# Mutations in a nanobody designed against a 5-oxoprolinase subunit B family protein

The surface this nanobody covers is made of loops, strands and a stretch of helix on its target, a 5-oxoprolinase subunit B family protein from Pseudomonadota (possibly one domain of it). All structures and binding effects described here are computed, not measured.

Target sequence: ICIRDRGKTIEIPVDYGGEYATDLPALCDLSGLSDREVVRIHHEATYRVFALGSAPGFGYLHGLDPRIYMPRKTVPSLKIPKGCVTIGGMQTGVAMLTGPNGWNSIGFATLEMFDPTLPSPAMMAPGDTVRFLPARIEL

Starting binder: QVQLQESGGGLVQAGGSLRLSCVASGRTDDLLGIVWFRQAPGKERKFVAAIVDGKPYYAESVKGRFTISRDNAKNTVHLQMNSLKPEDTAVYYCHSETIGGLDTYWGKGTQVTVSS

Co-folded model of the target and the binder:
Amino acid sequence: ICIRDRGKTIEIPVDYGGEYATDLPALCDLSGLSDREVVRIHHEATYRVFALGSAPGFGYLHGLDPRIYMPRKTVPSLKIPKGCVTIGGMQTGVAMLTGPNGWNSIGFATLEMFDPTLPSPAMMAPGDTVRFLPARIEL
Amino acid sequence: QVQLQESGGGLVQAGGSLRLSCVASGRTDDLLGIVWFRQAPGKERKFVAAIVDGKPYYAESVKGRFTISRDNAKNTVHLQMNSLKPEDTAVYYCHSETIGGLDTYWGKGTQVTVSS
């Protein structure tokens, strides 16, 4: 896979913790890290859009620190809201559809990442750089 | 298809050493890396160490005592565990995934028991 085509840099404000971080306690248990450390590690990394998923605008983001890898749930949550910032195995991403989802939610992003009224509807494209910016940390 | 096989567990006195191995076989080209987890009796699984793109990562509780390394020729990852403590007692699992987590693989685990 070639990532030599440098894309744009996308900065995504994230509310970490709070009501949408339903899987953060389990990630802390798995990693042996505090919630503050998990959040710091997640937002301080620089990510690359490896590929787009089937959901409109969803990007599989490469670059997750292995200390916060979290396997997908064997029994998916019945409803993960659109906007949840999630970890699925060794990758991270922002949920683009509300619904059943096996990824692990640690925060929430309100930024619209798919707008069909635009000439280029998806914000993310393969090769783009993504950084998460902590807008709020509620731990 | 990928299979992961751990070996090297056993009983050791506190302060001792063990060397765990994880051998990956099958179609290993798409794996993102090898991660070690451990699970003590009655407790949740915990991250121990990982090697991804040749770079090692460690849980704080094992940093300085454990060393992870990869032998690419033998498709094997080793976890050298020195200065073992009773709290290191657990079943140790190696784990990997393909890109996107579509295929996930776990070894059967190897028991490590550290006596006082």

Numbering is sequential along each chain and follows no antibody scheme. The binder's framework meets target Asp29, Leu30, Pro66, Arg67 and Pro71, while its CDR loops reach target Phe50, Asp65, Pro66, Tyr69, Met90 and Gln91. Mutations are always in the binder, and each mutant is compared with the current lead, initially the starting design.

## 1. Tyr57 to Leu, Leu102 to Phe

Tyr57 in CDR2 rests on target Asp65 and Pro66, and Leu102 in CDR3 grazes target Arg72. After these mutations, the binder shows a large predicted loss in affinity. Leu57 keeps only Pro66, and Phe102 brushes target Tyr60 and Arg72. New packing appears elsewhere, but the framework loses its hydrogen bonds and Phe37 contact at target Asp29 and Leu30. That lost anchorage may explain the drop, whichever mutation causes it.

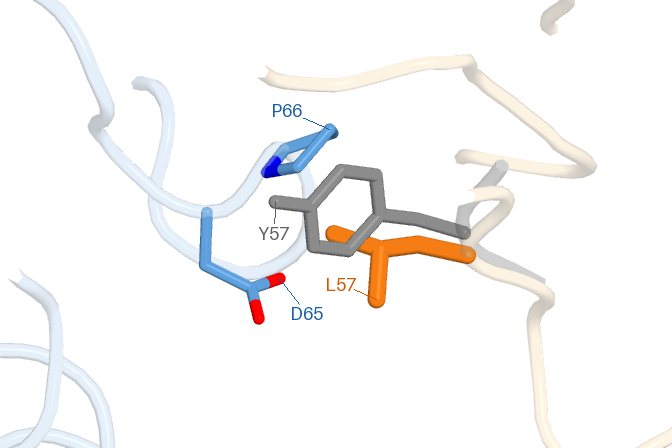
Tyr57 to Leu near target Asp65 and Pro66, with the old binder laid onto the new pose (old side chain gray, new orange, target blue). The close-ups each come from a single predicted structure, whose polar contacts are dashed; the text follows the consensus of the predictions, so the two can differ.

## 2. Tyr57 to Phe, Ile99 to Leu, Leu102 to Val

Alongside positions 57 and 102, this mutant changes CDR3 Ile99, which lies against target Phe50. Owing to these mutations, the modelled complex weakens. Phe57 preserves the tyrosine's contacts, Leu99 adds target Tyr60, and Val102 still skims target Arg72. The contacts do not explain the loss.

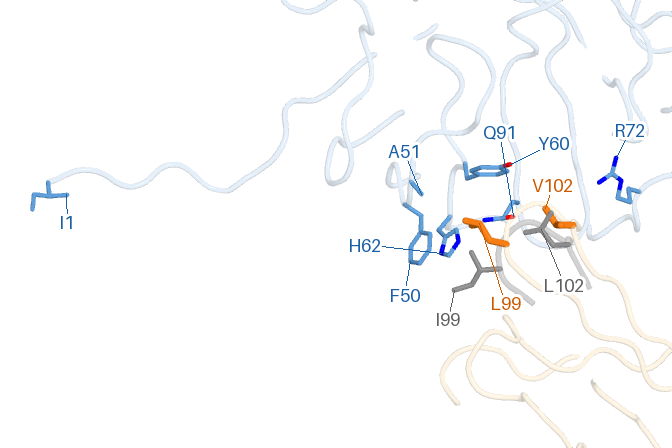
Ile99 to Leu and Leu102 to Val near target Phe50, Tyr60 and Arg72.

## 3. Leu32 to Lys, Ile99 to Tyr

Leu32 in CDR1 touches target Met90, and Ile99 touches target Phe50. The two mutations, when placed in the current lead, shift predicted binding favorably, and both are carried forward. Lys32 keeps the Met90 contact, which its long aliphatic stem suits. Tyr99 lies against target His62 and makes backbone hydrogen bonds to His62 and Gln91, while binder Gly100 loses its bond to Gln91. Either mutation could supply the gain.

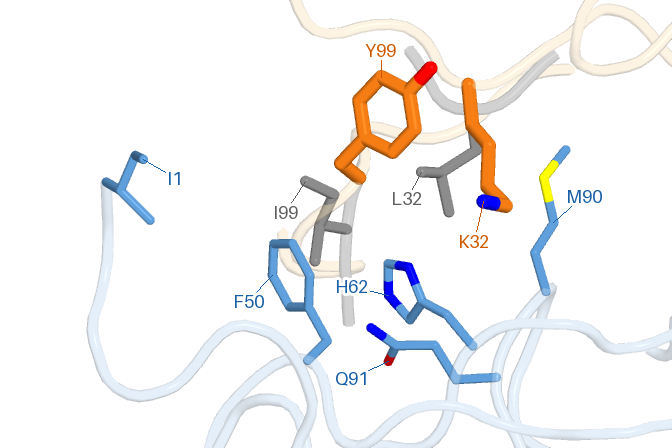
Ile99 to Tyr and Leu32 to Lys near target Phe50, His62, Met90 and Gln91.

## 4. Thr104 to Ser

Thr104 in CDR3 has no persistent target contact. With serine here, the binder likely ranks alongside the current lead, which is retained. Ser104 also stays off the target, so the missing methyl group probably matters little.

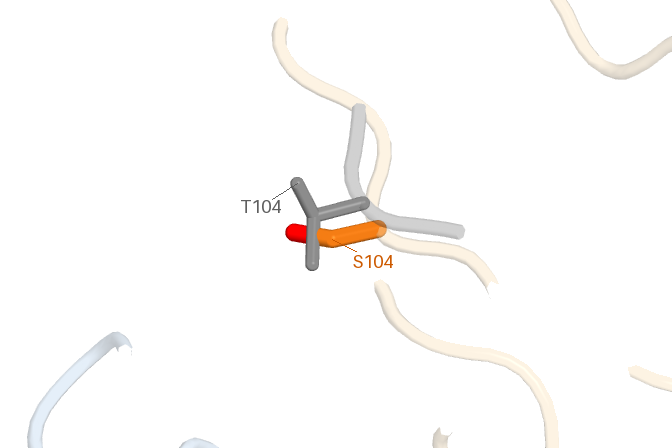
Thr104 to Ser, with no target residue close enough to draw.

## 5. Val52 to Ile, Gly101 to Phe

Val52 in CDR2 sits on target Pro66, and Gly101 in CDR3 lightly touches target Arg72 and Gln91. After both mutations, predicted affinity falls far below the current lead's. Ile52 additionally reaches target Met90, but Phe101 finds no stable partner. Binder Leu102 gains packing and a backbone hydrogen bond at target Arg72, while Tyr99 loses its bond to target His62. The added bulk may displace the loops, although neither mutation is isolated.

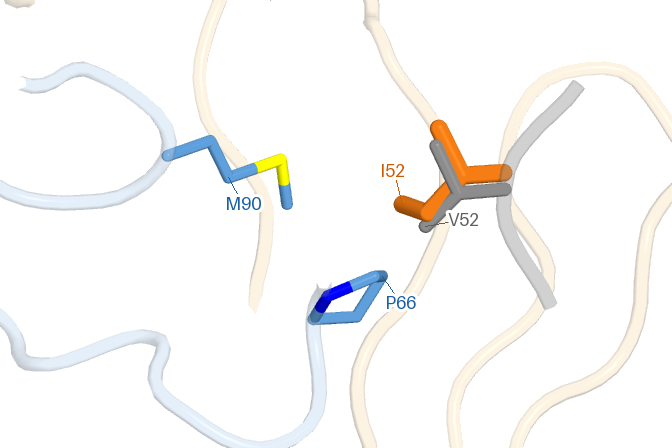
Val52 to Ile beside target Pro66 and Met90.

## 6. Gly33 to Val, Val52 to Asp, Glu97 to Thr

Gly33 in CDR1 grazes target Met90, and Val52 contacts target Pro66. Glu97 in CDR3 fits against target Tyr69, Gly89 and Met90, hydrogen bonding to Tyr69 and the Met90 backbone. Owing to these mutations, the complex is predicted to weaken. Val33 gains packing on Tyr69 and Met90, but Asp52 only brushes Pro66 and Met90, and Thr97 keeps just its Tyr69 packing. Losing the glutamate's bonds and placing a charge beside nonpolar residues are both plausible costs.

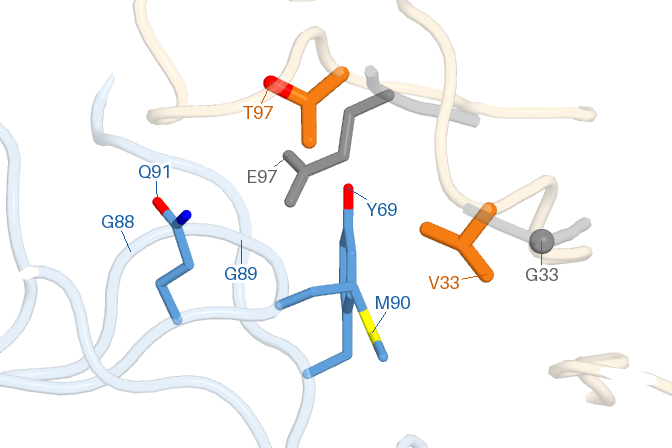
Glu97 to Thr and Gly33 to Val near target Tyr69, Gly89 and Met90.

## 7. Glu97 to Arg

Glu97, hydrogen bonded to target Tyr69 and Met90, now changes alone. Arginine, when placed in the current lead, shifts predicted binding very unfavorably. No reliable pose emerges, so new contacts cannot be assigned. A longer, positive side chain that donates hydrogen bonds is probably a poor substitute for a carboxylate that accepts them.

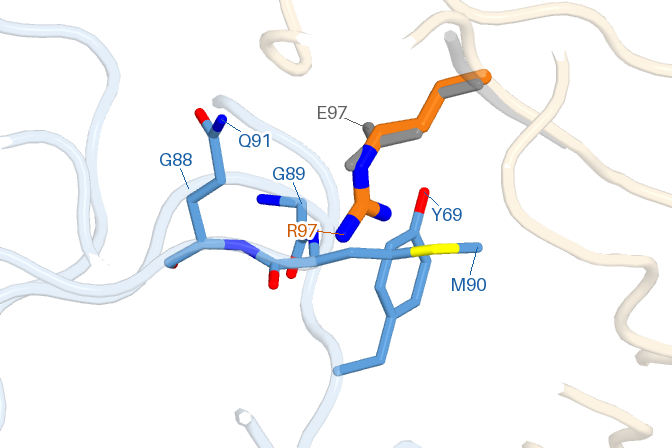
Glu97 to Arg, laid onto the earlier design's pose, near target Tyr69, Gly89 and Met90.

## 8. Tyr57 to Phe, Gly100 to Pro, Gly101 to Ala

Tyr57 covers target Asp65 and Pro66. Both CDR3 glycines skim target Arg72 and Gln91, and Gly100 also skims Phe50. With these mutations, the binder likely ranks level with the current lead, which stays. Phe57 holds the same contacts, suggesting that the hydroxyl is dispensable. Pro100 and Ala101 make no lasting contact, and binder Tyr99 loses its backbone bonds without an evident net penalty.

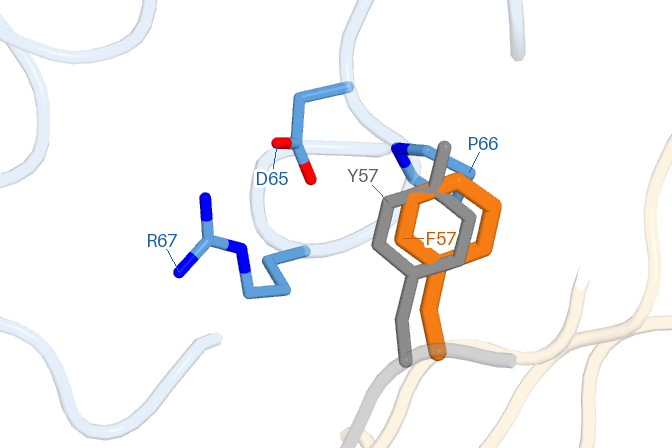
Tyr57 to Phe near target Asp65, Pro66 and Arg67.

## 9. Gly33 to Asp

Gly33 makes only glancing contact with target Met90. After mutation to aspartate, the binder shows a predicted loss in affinity. Asp33 engages Met90 no better, and binder Tyr99 loses its bond to target His62. The position may have little room for a side chain, or may need glycine's backbone freedom.

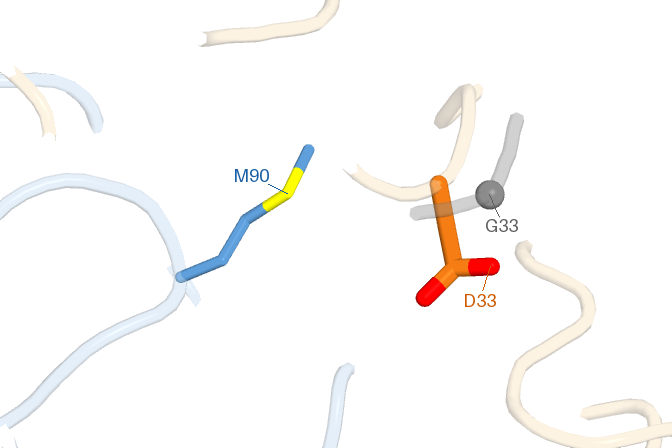
Gly33 to Asp beside target Met90.

## 10. Gly33 to Tyr, His95 to Leu

Gly33 borders target Met90, while His95 in CDR3 both packs against and hydrogen bonds to target Tyr69. Owing to this pair of mutations, the modelled complex weakens. Tyr33 settles on Met90, and Leu95 keeps the Tyr69 packing but cannot form the bond. That missing bond may contribute, though every mutant replacing Gly33 has also fared worse.

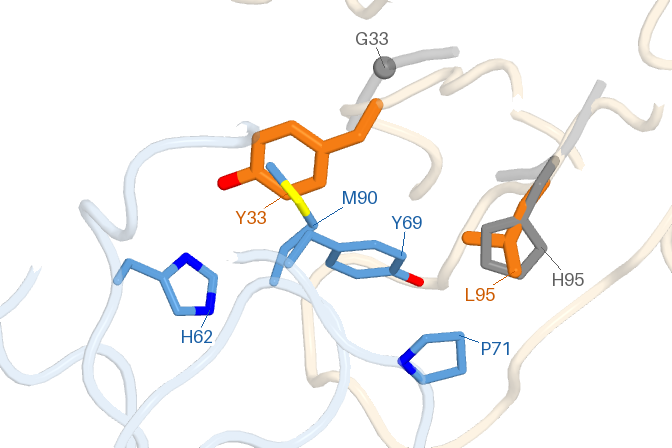
Gly33 to Tyr and His95 to Leu near target His62, Tyr69, Pro71 and Met90.

## 11. Glu97 to Tyr

Glu97 bridges target Tyr69 and the Met90 backbone. Tyrosine, when placed here in the current lead, shifts computed binding sharply for the worse. The ring touches both residues but bonds to neither, and binder Lys32 loses contact with Met90. As with threonine and arginine, the likely deficit is the carboxylate's hydrogen bonding, which packing does not replace.

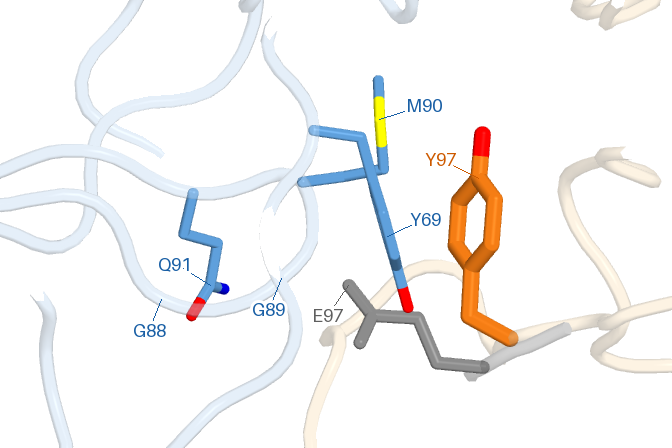
Glu97 to Tyr near target Tyr69, Gly89 and Met90.

## 12. Gly101 to Glu

Gly101 lies at the margin of target Arg72 and Gln91. With glutamate here, the binder likely ranks below the current lead. Glu101 forms no salt bridge with Arg72 and merely grazes Gln91. Binder Tyr99 loses its backbone bonds, but it also does so in mutant 8, so the contacts leave the cause unclear.

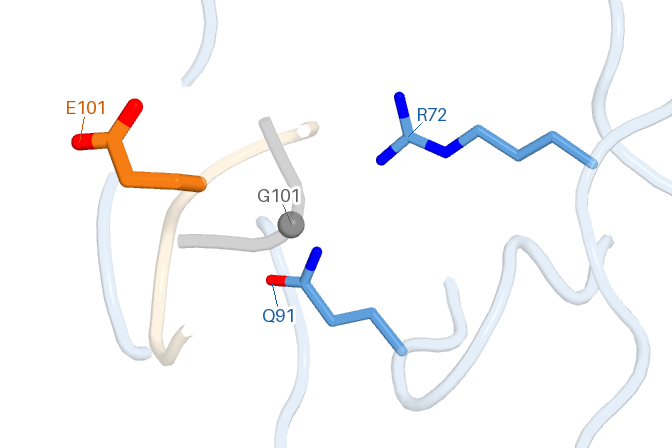
Gly101 to Glu near target Arg72 and Gln91.

## 13. Asp103 to Glu

Asp103 in CDR3 makes no sustained contact with the target. After mutation to glutamate, the binder shows predicted parity with the current lead, which is kept. Glu103 preserves the charge and likewise has no target partner. Binder Tyr99 again loses its backbone bonds, which suggests they are not decisive.

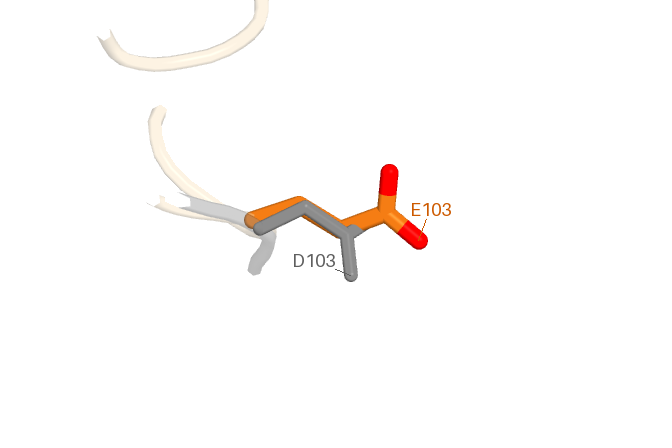
Asp103 to Glu, with no target residue within drawing range.

## 14. Tyr99 to Ser, Gly101 to Lys

Tyr99 leans on target His62 and bonds through backbone to His62 and Gln91, while Gly101 skims target Arg72 and Gln91. With both replaced, the modelled complex holds about as well as before, and the lead is unchanged. Ser99 contacts target Phe50, and Lys101 has no regular partner. Binder Leu102 now meets target Arg72 and Trp103, with a backbone bond to Arg72, possibly compensating for the lost ring.

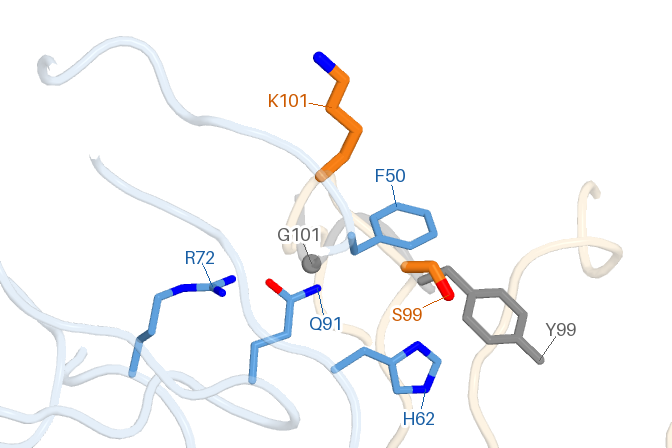
Tyr99 to Ser and Gly101 to Lys near target Phe50, His62, Arg72 and Gln91.

## 15. Gly100 to Ser

Gly100 only brushes target Phe50, Arg72 and Gln91. Serine, when placed in the current lead, shifts predicted binding favorably and is carried forward. Ser100 makes a backbone hydrogen bond to Gln91, as Gly100 does in the starting design. Serine is less flexible than glycine and may steady the loop in a bonding conformation, while retaining the amide hydrogen that proline lacks.

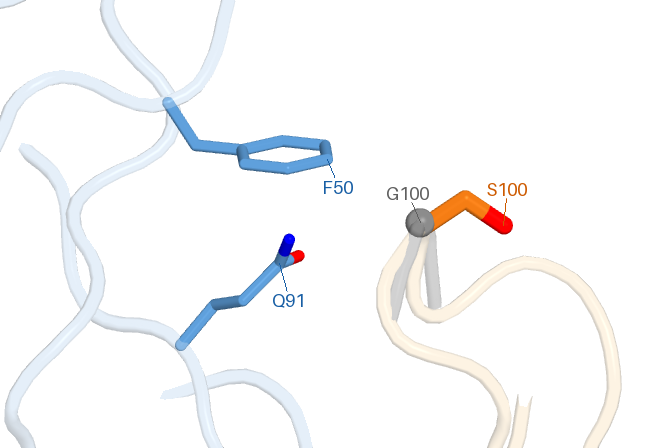
Gly100 to Ser near target Phe50 and Gln91.

## 16. Lys32 to Val, Leu102 to Glu, Asp103 to Tyr

In the current lead, Lys32 touches target Met90 and hydrogen bonds to target His62, whereas Leu102 and Asp103 have no consistent contacts. With these mutations, the binder likely ranks below that lead. Val32 retains Met90 but cannot bond to His62, and Glu102 and Tyr103 remain unengaged. Loss of the lysine is the most visible explanation, though it is not tested alone.

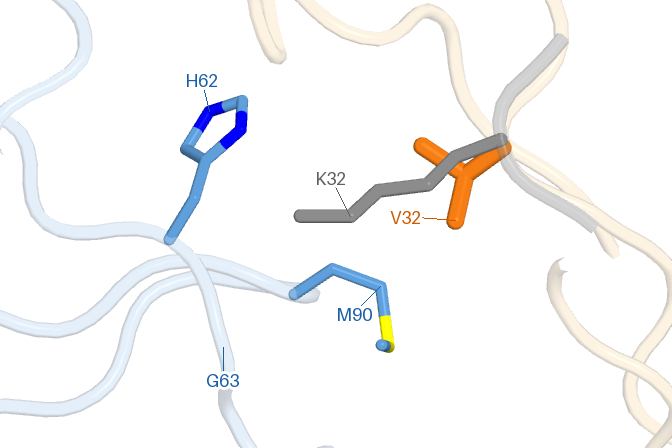
Lys32 to Val near target His62, Gly63 and Met90.

## 17. Pro56 to Gly, Tyr99 to Ile, Leu102 to Ala

Pro56 in CDR2 and Leu102 have no firm target contact, while Tyr99 engages target His62 and Gln91. After these mutations, the binder shows a predicted gain in affinity, and all are carried forward. Ile99, the original residue, returns to target Phe50 and keeps a backbone bond to His62. Gly56 and Ala102 stay clear of the target. Nonpolar packing on Phe50 or altered loop conformations could account for the gain.

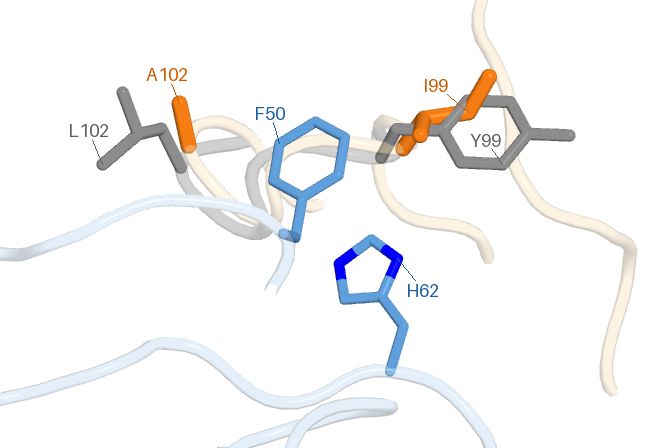
Tyr99 to Ile and Leu102 to Ala near target Phe50 and His62.

## The final design and the target's preferences

Mutant 17 is the best design overall, with a confidently modelled interface and predicted binding far better than the start's. Its net mutations are Leu32 to Lys, Pro56 to Gly, Gly100 to Ser and Leu102 to Ala.

Final binder: QVQLQESGGGLVQAGGSLRLSCVASGRTDDLKGIVWFRQAPGKERKFVAAIVDGKGYYAESVKGRFTISRDNAKNTVHLQMNSLKPEDTAVYYCHSETISGADTYWGKGTQVTVSS

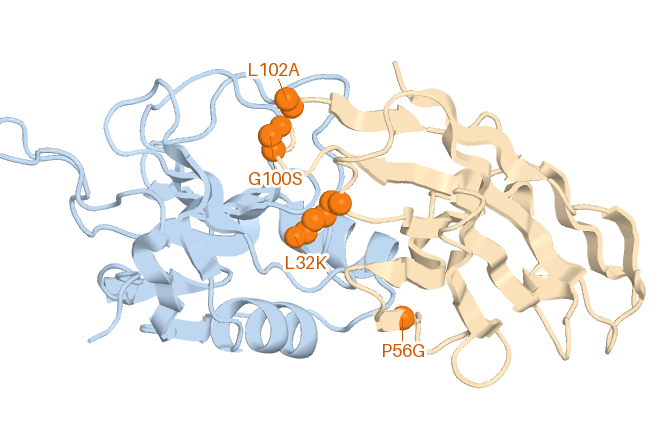
The final complex, with the target pale blue, the binder pale orange and side chains differing from the start as orange spheres.

The predictions most clearly favor glutamate at binder position 97, set against target Gly89 and the Met90 backbone. Around it they favor His95 bonding to target Tyr69, long-chained Lys32 on Met90, nonpolar Ile99 on Phe50 and small Ser100 with its backbone bond to Gln91. Among these last four, only serine's benefit is isolated.

They also favor compact, nonpolar Val52 and an aromatic residue at 57 over target Pro66, and continued framework contact from Phe37, Lys46 and Phe47 at the target's Asp29 and Leu30. Val35 on target Tyr69 and Trp106 on target Pro71 persist but are untested. Binder positions 103 and 104 tolerate conservative changes.

The predictions disfavor replacing Glu97, adding a side chain at 33 or placing glutamate at 101. They also caution against trading hydrogen bonds for bulk, since several mutants gain packing contacts yet are expected to bind less well.